# Mutations in a nanobody designed against a bacterial glyoxalase

Target, a bacterial glyoxalase: MIAGLHHVQITIPTGTEEEAINFYCNCLQLSLEPRPDSLADRGGFWLNAGDRNIHVGVEDGINRHASKAHVAYRVFNLETCRKQLESQQVETLAGVSIPGVKRLECRDPFGNRVELVEDPRMG

Starting nanobody (VHH): QVQLQESGGGLVQAGGSLRLSCAASERLSDKYSVGWFRQAPGREREFLAQITLRLGIPYYAESVKDRTTISRDNAKNTVYLEMNNLNADDTGIYFCAATKSLITDRPEKYDYWGQGTQVTVSS

Modelled complex:
């Protein structure tokens, strides 16, 4: 049966890879993950999010702002992340309160919902 | 034929800074990114940083991102690398290179390479 999560895919519009790199790598501090040469001619790229990879694919015609679907990322310090996002003029929202959980939400430049959840015990 | 030329190398004291320039002999298409690598004697080339020419989006190696800035001046066909708080491990030959891959830290994906400039960090 299922043994766990292997990776997650998100999508961005055609031709927006630079904007995505700036958001996910420079703002959120994820790293590039090498992608097989067999995929070299496709748009997109892969990211390392610590214990899992994120596959960034290309997809047009999606109303991302209308979707509830999203990825939640674990972070060491939520306030540090909030300050970084705000310094890049990314609006943050507290979202619905969940007892015992420090979290916030934002949108990437394309409308993908992004959730950040604090777990200071992460190594 | 595009030729890349590094400058700004030389002897630097430990704790000091370097500012390298990578000048292109003619304007590169904005489809290119320019990266910086370095090579210590007996070691493989190490990726340091890359910047896209269209939007100027930087990408840094994790090991140096806290003390490194890459920038571009498209009017001068020049890309700059600034690195602070140097130590002996920063000694090596620094190369700039250009690639049509939007984001890559793999040397084999770079099409044009400069001759390299020596940086030596003394204690």

The site centres on a helical stretch of the target that carries acidic Glu17, Glu18 and Glu19, followed by Ile21, Asn22, Cys25 and Asn26. Nearby lie Leu32 in a loop, Asp37 in another helical segment and Phe45 in a strand. The starting nanobody meets the target through its CDR2 and CDR3 loops. Residues are numbered sequentially along each chain, not by an antibody convention.

All structures and binding outcomes here come from computation, not measurement. Each design is compared with its parent, the best design up to that point.

## 1. Pro58Thr

Pro58Thr, in the nanobody's CDR2, scores below the parent. Pro58 hydrogen-bonds through its backbone to target Asn26, whereas the mutant has no reliably predicted position on the target. Threonine retains the backbone carbonyl, so the cost may come from losing the ring that holds it in place.

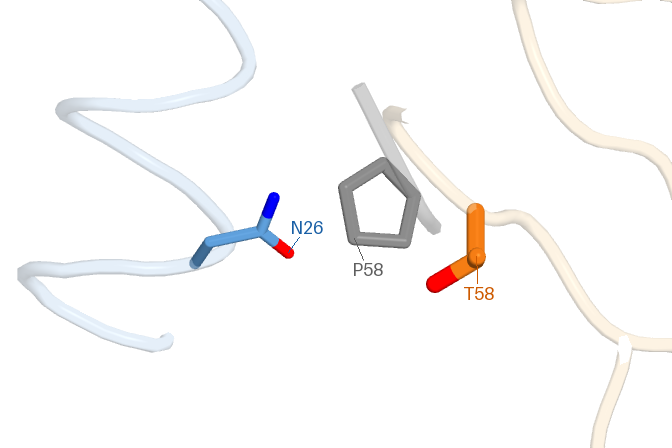
Pro58Thr is shown near Asn26, with the old side chain in gray, the new one in orange and the target in blue. Throughout, dashed lines are the polar contacts of just the one model drawn; a bond that most other predictions lack is treated as absent in the text.

## 2. Tyr59Glu

With Tyr59Glu in CDR2, the nanobody is far less likely to bind, by the model. The tyrosine rests against target Cys25 and Leu32 and hydrogen-bonds to the Leu32 backbone. The glutamate design finds no dependable binding arrangement, plausibly because a charged carboxylate is a poor substitute for an aromatic ring on this nonpolar patch.

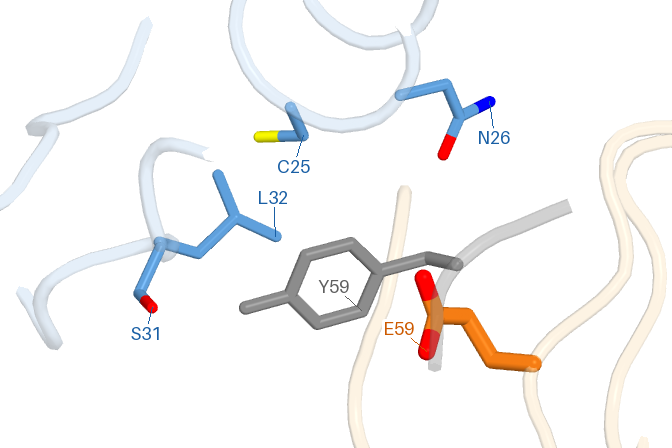
Tyr59Glu is shown with target Cys25, Asn26, Ser31 and Leu32.

## 3. Thr104Val

The CDR3 mutation Thr104Val scores above the parent and is carried forward. Thr104 only grazes target Leu32, and Val104 has no persistent contact with the target. Exchanging a hydroxyl for a methyl group may affect the loop itself, but the contacts do not explain the gain.

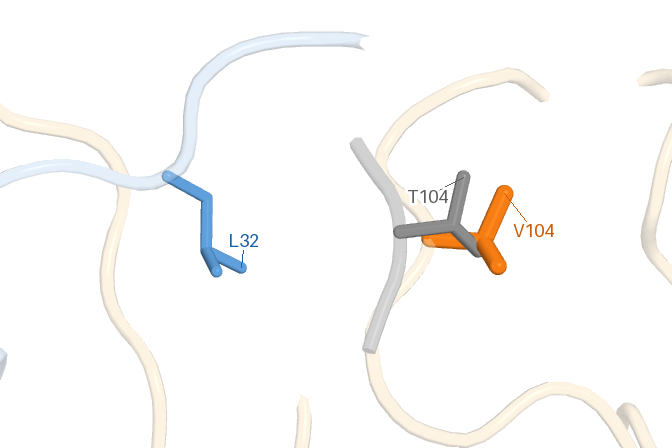
Thr104Val is shown beside target Leu32.

## 4. Pro58Ile

Pro58Ile scores far below the parent. In place of the complex in which Pro58's backbone bonds to target Asn26, the model gives only an uncertain placement. Isoleucine is nonpolar like proline but does not lock the backbone, which suggests that hydrophobicity alone is insufficient here.

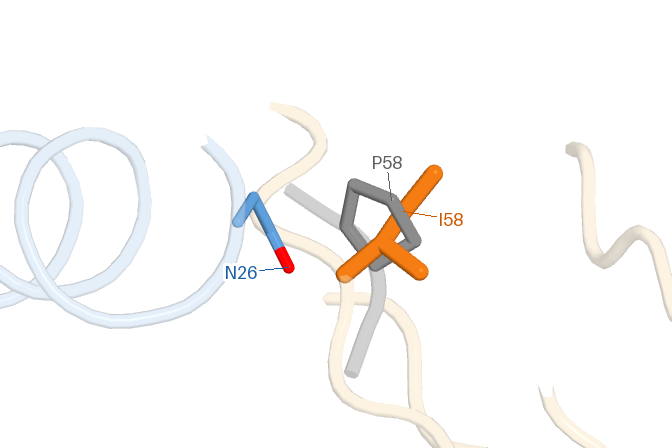
Pro58Ile is shown near target Asn26, with the variant overlaid on the parent's pose.

## 5. Ile103Leu

Changing Ile103 to leucine in CDR3 makes the nanobody less likely to bind, by the model. The isoleucine lies against target Ile21 and Leu32, and the leucine design cannot be placed with confidence. The residues are the same size, but leucine branches one carbon farther from the backbone, so shape probably matters at this position.

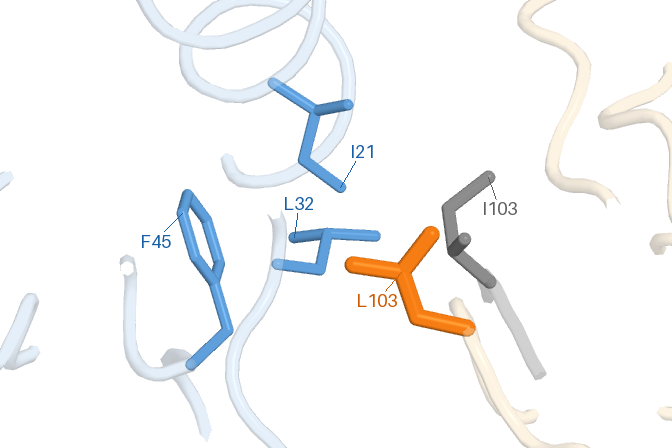
Ile103Leu is shown among target Ile21, Leu32 and Phe45.

## 6. Pro58Asp

The Pro58Asp design falls below the parent. Aspartate could in principle accept a hydrogen bond from target Asn26, the partner of Pro58's backbone, but no reliable complex emerges. Polar, nonpolar and charged replacements have now all scored lower, pointing to proline's ring as the useful feature.

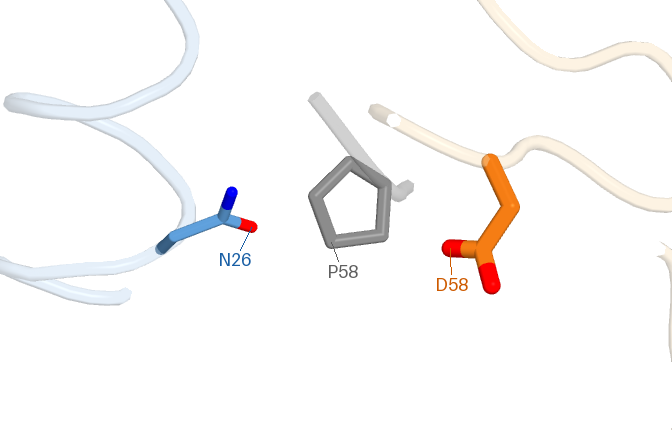
Pro58Asp is shown next to target Asn26.

## 7. Gly56Ser, Val104Thr and Asp105Pro

Together, Gly56Ser in CDR2 and Val104Thr and Asp105Pro in CDR3 score above the parent. This design becomes the new parent, with position 104 back to its original threonine. Ser56 brushes target Glu18, where glycine made no lasting contact, and positions 104 and 105 have no stable target contact before or after.

Replacing a glycine and introducing a proline could stiffen both loops, and losing Asp105 removes a negative charge near an acidic site. These are only possibilities, and no single mutation can be credited.

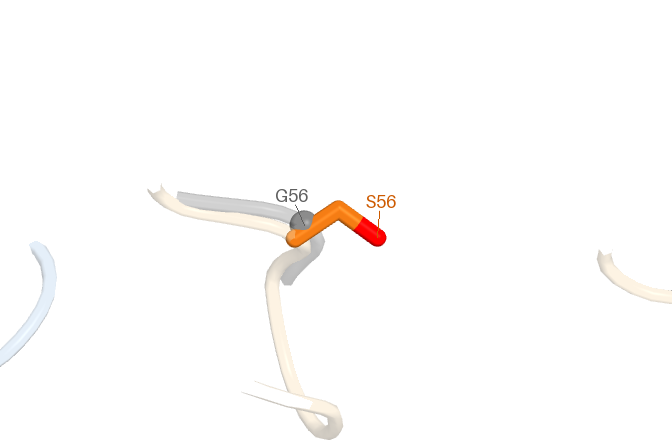
Gly56Ser is shown, with no target residue near enough to be drawn.

## 8. Thr52Glu, Ile57Thr and Arg106Leu

The combination of Thr52Glu and Ile57Thr in CDR2 with Arg106Leu in CDR3 is much less likely to bind, by the model. In the parent, Thr52 touches and hydrogen-bonds to target Glu18, Ile57 lies against Glu18 and Asn22, and Arg106 forms a salt bridge with Asp37. The mutant has no settled position on the target.

Glu52 would put like charges side by side, Thr57 offers less nonpolar surface, and Leu106 cannot form a salt bridge. Any of these could contribute.

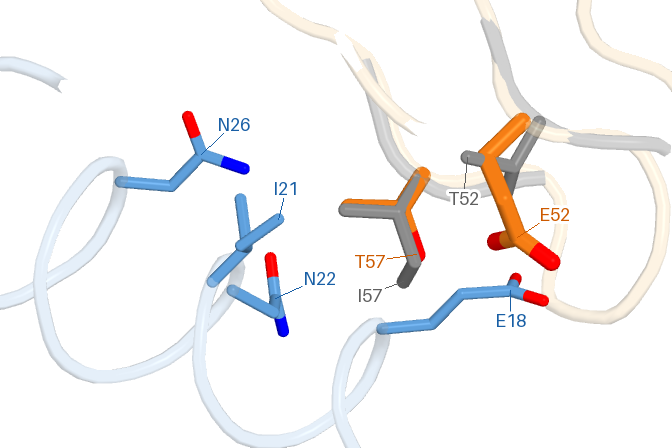
Ile57Thr and Thr52Glu are shown with target Glu18, Ile21, Asn22 and Asn26, the variant overlaid on the parent's pose.

## 9. Tyr59Trp

Tyr59Trp scores well below the parent, a large drop. Tryptophan still meets target Cys25, but it loses both tyrosine's contact with Leu32 and the hydrogen bond to that residue's backbone. Taken with Tyr59Glu, this suggests that the patch needs a ring of tyrosine's size with a hydroxyl at its tip, and that neither polarity nor aromaticity is enough alone.

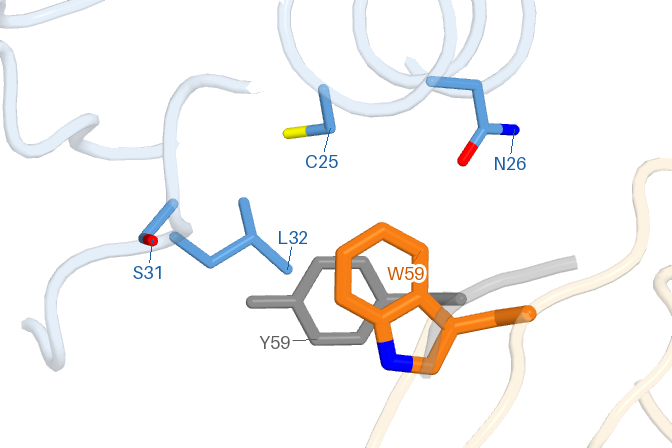
Tyr59Trp is shown with target Cys25, Asn26, Ser31 and Leu32.

## 10. Ser101Asp

By the model, Ser101Asp in CDR3 makes binding more likely, and the mutation is kept. Neither serine nor aspartate holds a contact with the target, but other nanobody residues change partners. Ile103 gains contact with target Phe45, Leu102 leaves Glu17 and Ile21, and Arg54 loses a hydrogen bond to the backbone of Gly15.

The aspartate may act indirectly by reshaping CDR3. The new Phe45 contact could help, although the contact changes do not clearly account for the gain.

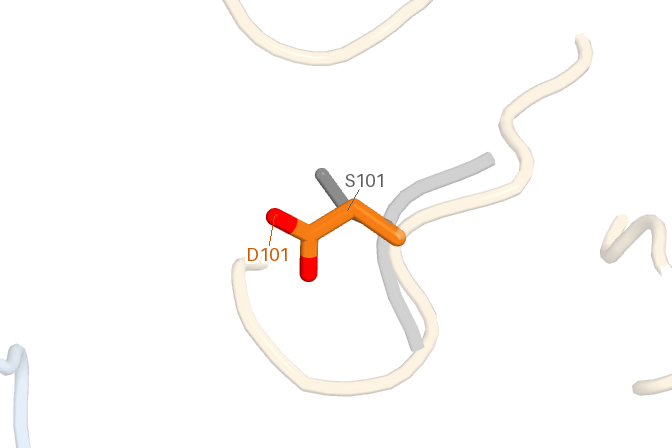
Ser101Asp is shown, with no target residue within drawing range.

## 11. Pro58Leu

Leucine in place of Pro58 puts the design far below the parent. The model no longer settles on a complex, so nothing can be seen to replace the backbone hydrogen bond to target Asn26. As with the other replacements, loss of proline's constraint is a plausible cause. The larger drops with leucine and isoleucine hint that nonpolar bulk adds to the cost, though the parents differ.

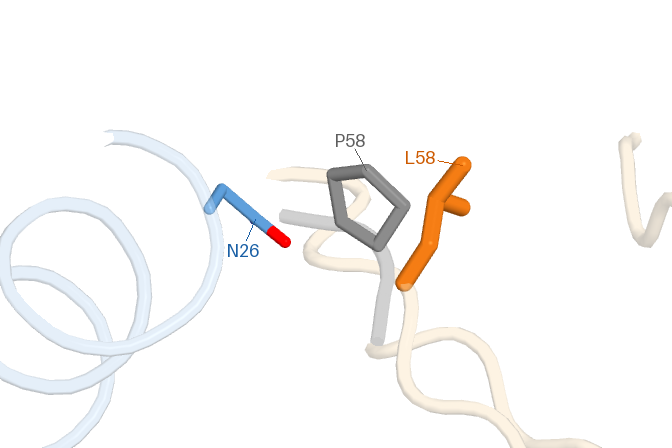
Pro58Leu is shown beside target Asn26.

## 12. Arg54Lys, Leu55Lys and Ile57Leu

A design carrying Arg54Lys, Leu55Lys and Ile57Leu, all in CDR2, is far less likely to bind, by the model. Arg54 lies along target Glu18 and forms salt bridges with Glu18 and Glu19, whereas Lys54 only skims Glu18. Lys55 still touches Glu18 and makes a salt bridge with Glu19, but lacks Leu55's backbone hydrogen bond to Glu18. Leu57 keeps isoleucine's contacts with Glu18 and Asn22 and adds Ile21.

CDR3 also shifts: Leu102 regains target Glu17, and Ile103 trades Phe45 for Ile21 and Leu32. The mutations cannot be separated, but the result suggests that added positive charge does not make up for losing specific bonds to Glu18.

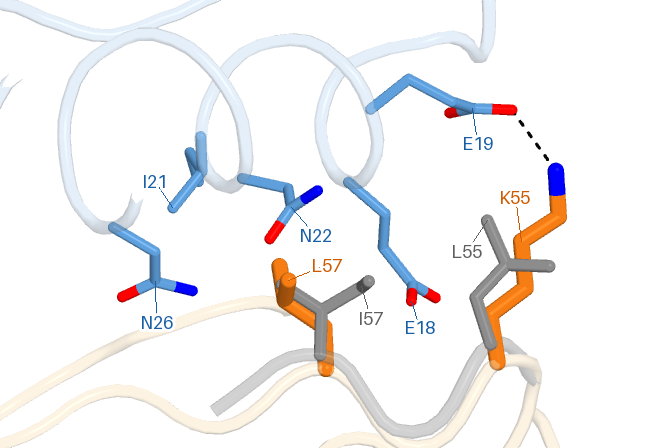
Ile57Leu and Leu55Lys are shown with target Glu18, Glu19, Ile21, Asn22 and Asn26.

## 13. Ile103Val

Ile103Val scores above the parent and replaces it. Valine keeps isoleucine's contact with target Phe45 and adds one with Glu17. Elsewhere in the nanobody, Tyr59 now reaches target Ile21, and Pro105 settles against Leu32.

Valine shares isoleucine's branch at the beta carbon but is one carbon smaller, which may let the loops sit closer. That reading also fits the lower score of Ile103Leu, which moves the branch without reducing the bulk.

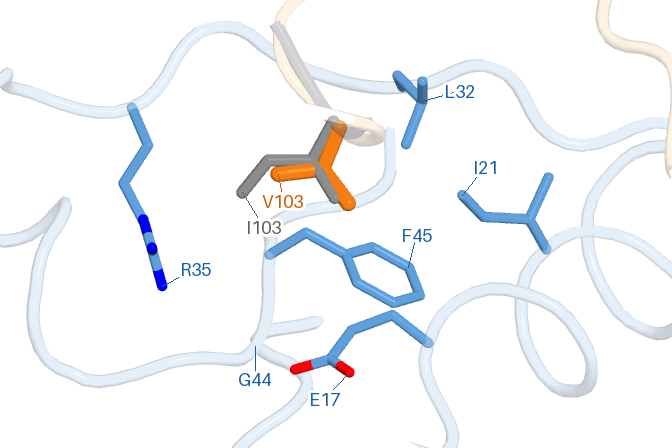
Ile103Val is shown with target Glu17, Ile21, Leu32, Arg35, Gly44 and Phe45.

## 14. Thr52Ile, Arg54Ile and Pro58Val

Combining Thr52Ile, Arg54Ile and Pro58Val in CDR2 gives a score far below the parent's, and the predicted placement is unreliable. The nonpolar side chains cannot reproduce Thr52's hydrogen bond to target Glu18 or Arg54's salt bridges to Glu18 and Glu19. The design also loses the proline whose backbone bonds to Asn26. Since replacing that proline is costly by itself, the share of the other mutations is unknown.

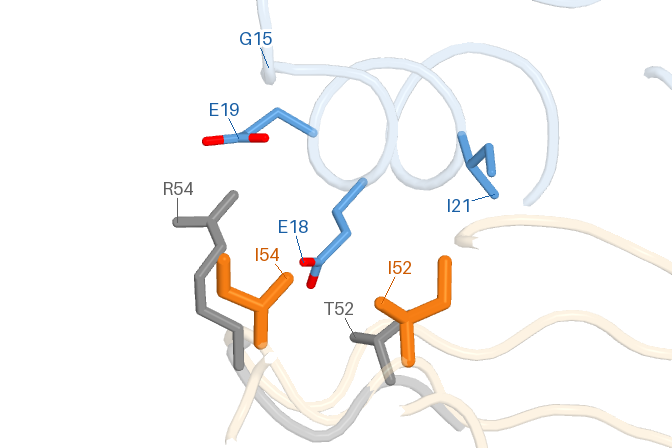
Arg54Ile and Thr52Ile are shown with target Gly15, Glu18, Glu19 and Ile21, the variant overlaid on the parent's pose.

## 15. Leu55Ser

Leu55Ser scores about level with the parent, which is retained. Leucine rests against target Glu18 and Glu19 and bonds to Glu18 through its backbone. Serine gives up the packing but keeps the backbone bond and adds a side-chain hydrogen bond to Glu18. The polar contact appears to offset the lost nonpolar surface.

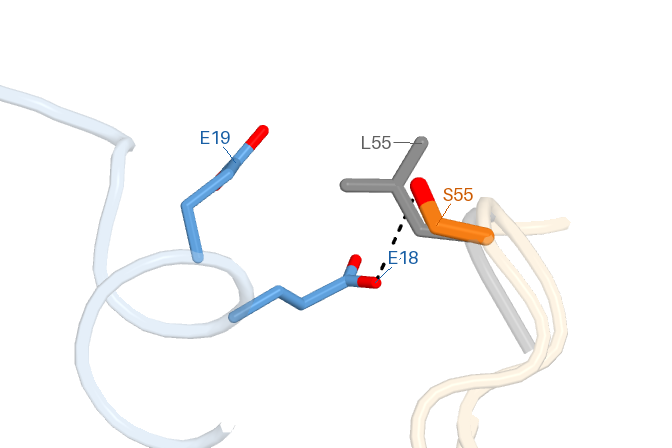
Leu55Ser is shown beside target Glu18 and Glu19.

## 16. Leu55Phe, Pro58Ile and Leu102Asn

With Leu55Phe and Pro58Ile in CDR2 and Leu102Asn in CDR3, binding is much less likely, by the model. In the parent, both leucines touch target Glu18, Leu55 also meets Glu19, and the backbones of Leu55 and Pro58 bond to Glu18 and Asn26, respectively. The mutant yields no trustworthy complex. Pro58Ile alone caused a large drop in an earlier parent, so this design says little about the bulkier Phe55 or the polar Asn102.

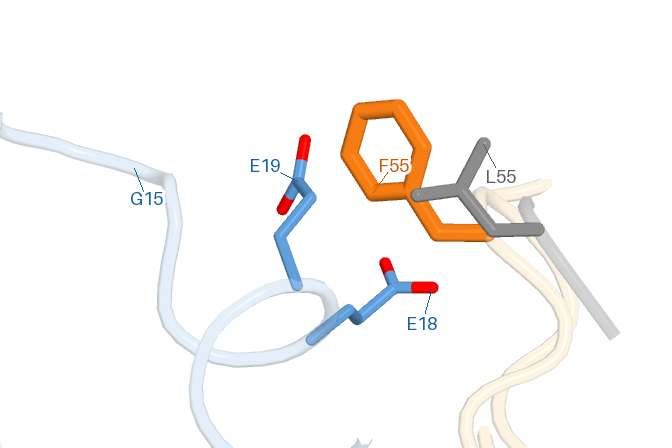
Leu55Phe is shown with target Gly15, Glu18 and Glu19, the variant overlaid on the parent's pose.

## 17. Leu55Val

Leu55Val lands far below the parent. Leucine's packing against target Glu18 and Glu19 and its backbone bond to Glu18 give way to an uncertain placement. Smaller size is unlikely to be the whole reason, because serine is tolerated. Valine's beta branch may instead disfavor the backbone shape needed for that bond, and it has no hydroxyl to compensate.

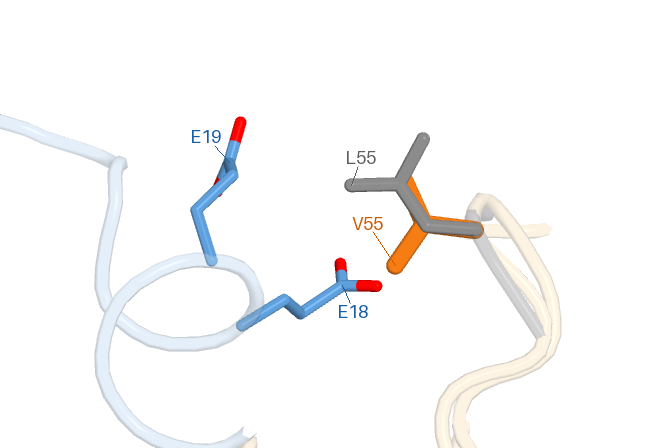
Leu55Val is shown with target Glu18 and Glu19, the variant overlaid on the parent's pose.

## The best design

The best design overall is design 13: QVQLQESGGGLVQAGGSLRLSCAASERLSDKYSVGWFRQAPGREREFLAQITLRLSIPYYAESVKDRTTISRDNAKNTVYLEMNNLNADDTGIYFCAATKDLVTPRPEKYDYWGQGTQVTVSS

It differs from the starting nanobody by Gly56Ser, Ser101Asp, Ile103Val and Asp105Pro. It scores far above the start, and its interface is predicted with confidence.

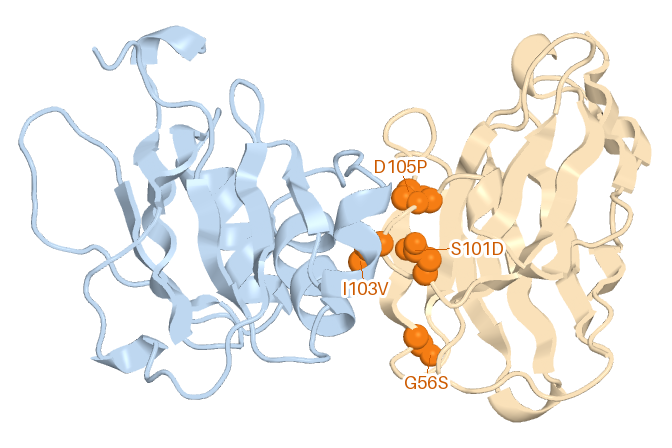
The final complex is shown with the target in pale blue, the nanobody in pale orange and the side chains that differ from the start as orange spheres.

## What this target asks of a binder

The predictions favor a CDR2 that surrounds target Glu18. In the best design, Thr52 supplies a hydrogen bond, Arg54 pairs with Glu18 and Glu19, and Ile57 covers Glu18 and Asn22, although these residues were changed only in combinations. Position 55 accepts leucine or serine, both of which keep the backbone bond to Glu18. The clearest preferences are proline at 58, whose backbone meets Asn26, and tyrosine at 59, which covers Ile21, Cys25 and Leu32 and bonds to the Leu32 backbone.

In CDR3, the predictions favor a small, beta-branched valine at 103 against target Glu17 and Phe45, and aspartate at 101, which seems to act indirectly. Leu102 against Glu18, Pro105 against Leu32 and the salt bridge from Lys109 to Asp37 complete the modelled interface.

The predictions argue against replacing Pro58 or Tyr59, placing valine at 55 or leucine at 103, and making combined changes that strip Glu18 of its polar partners.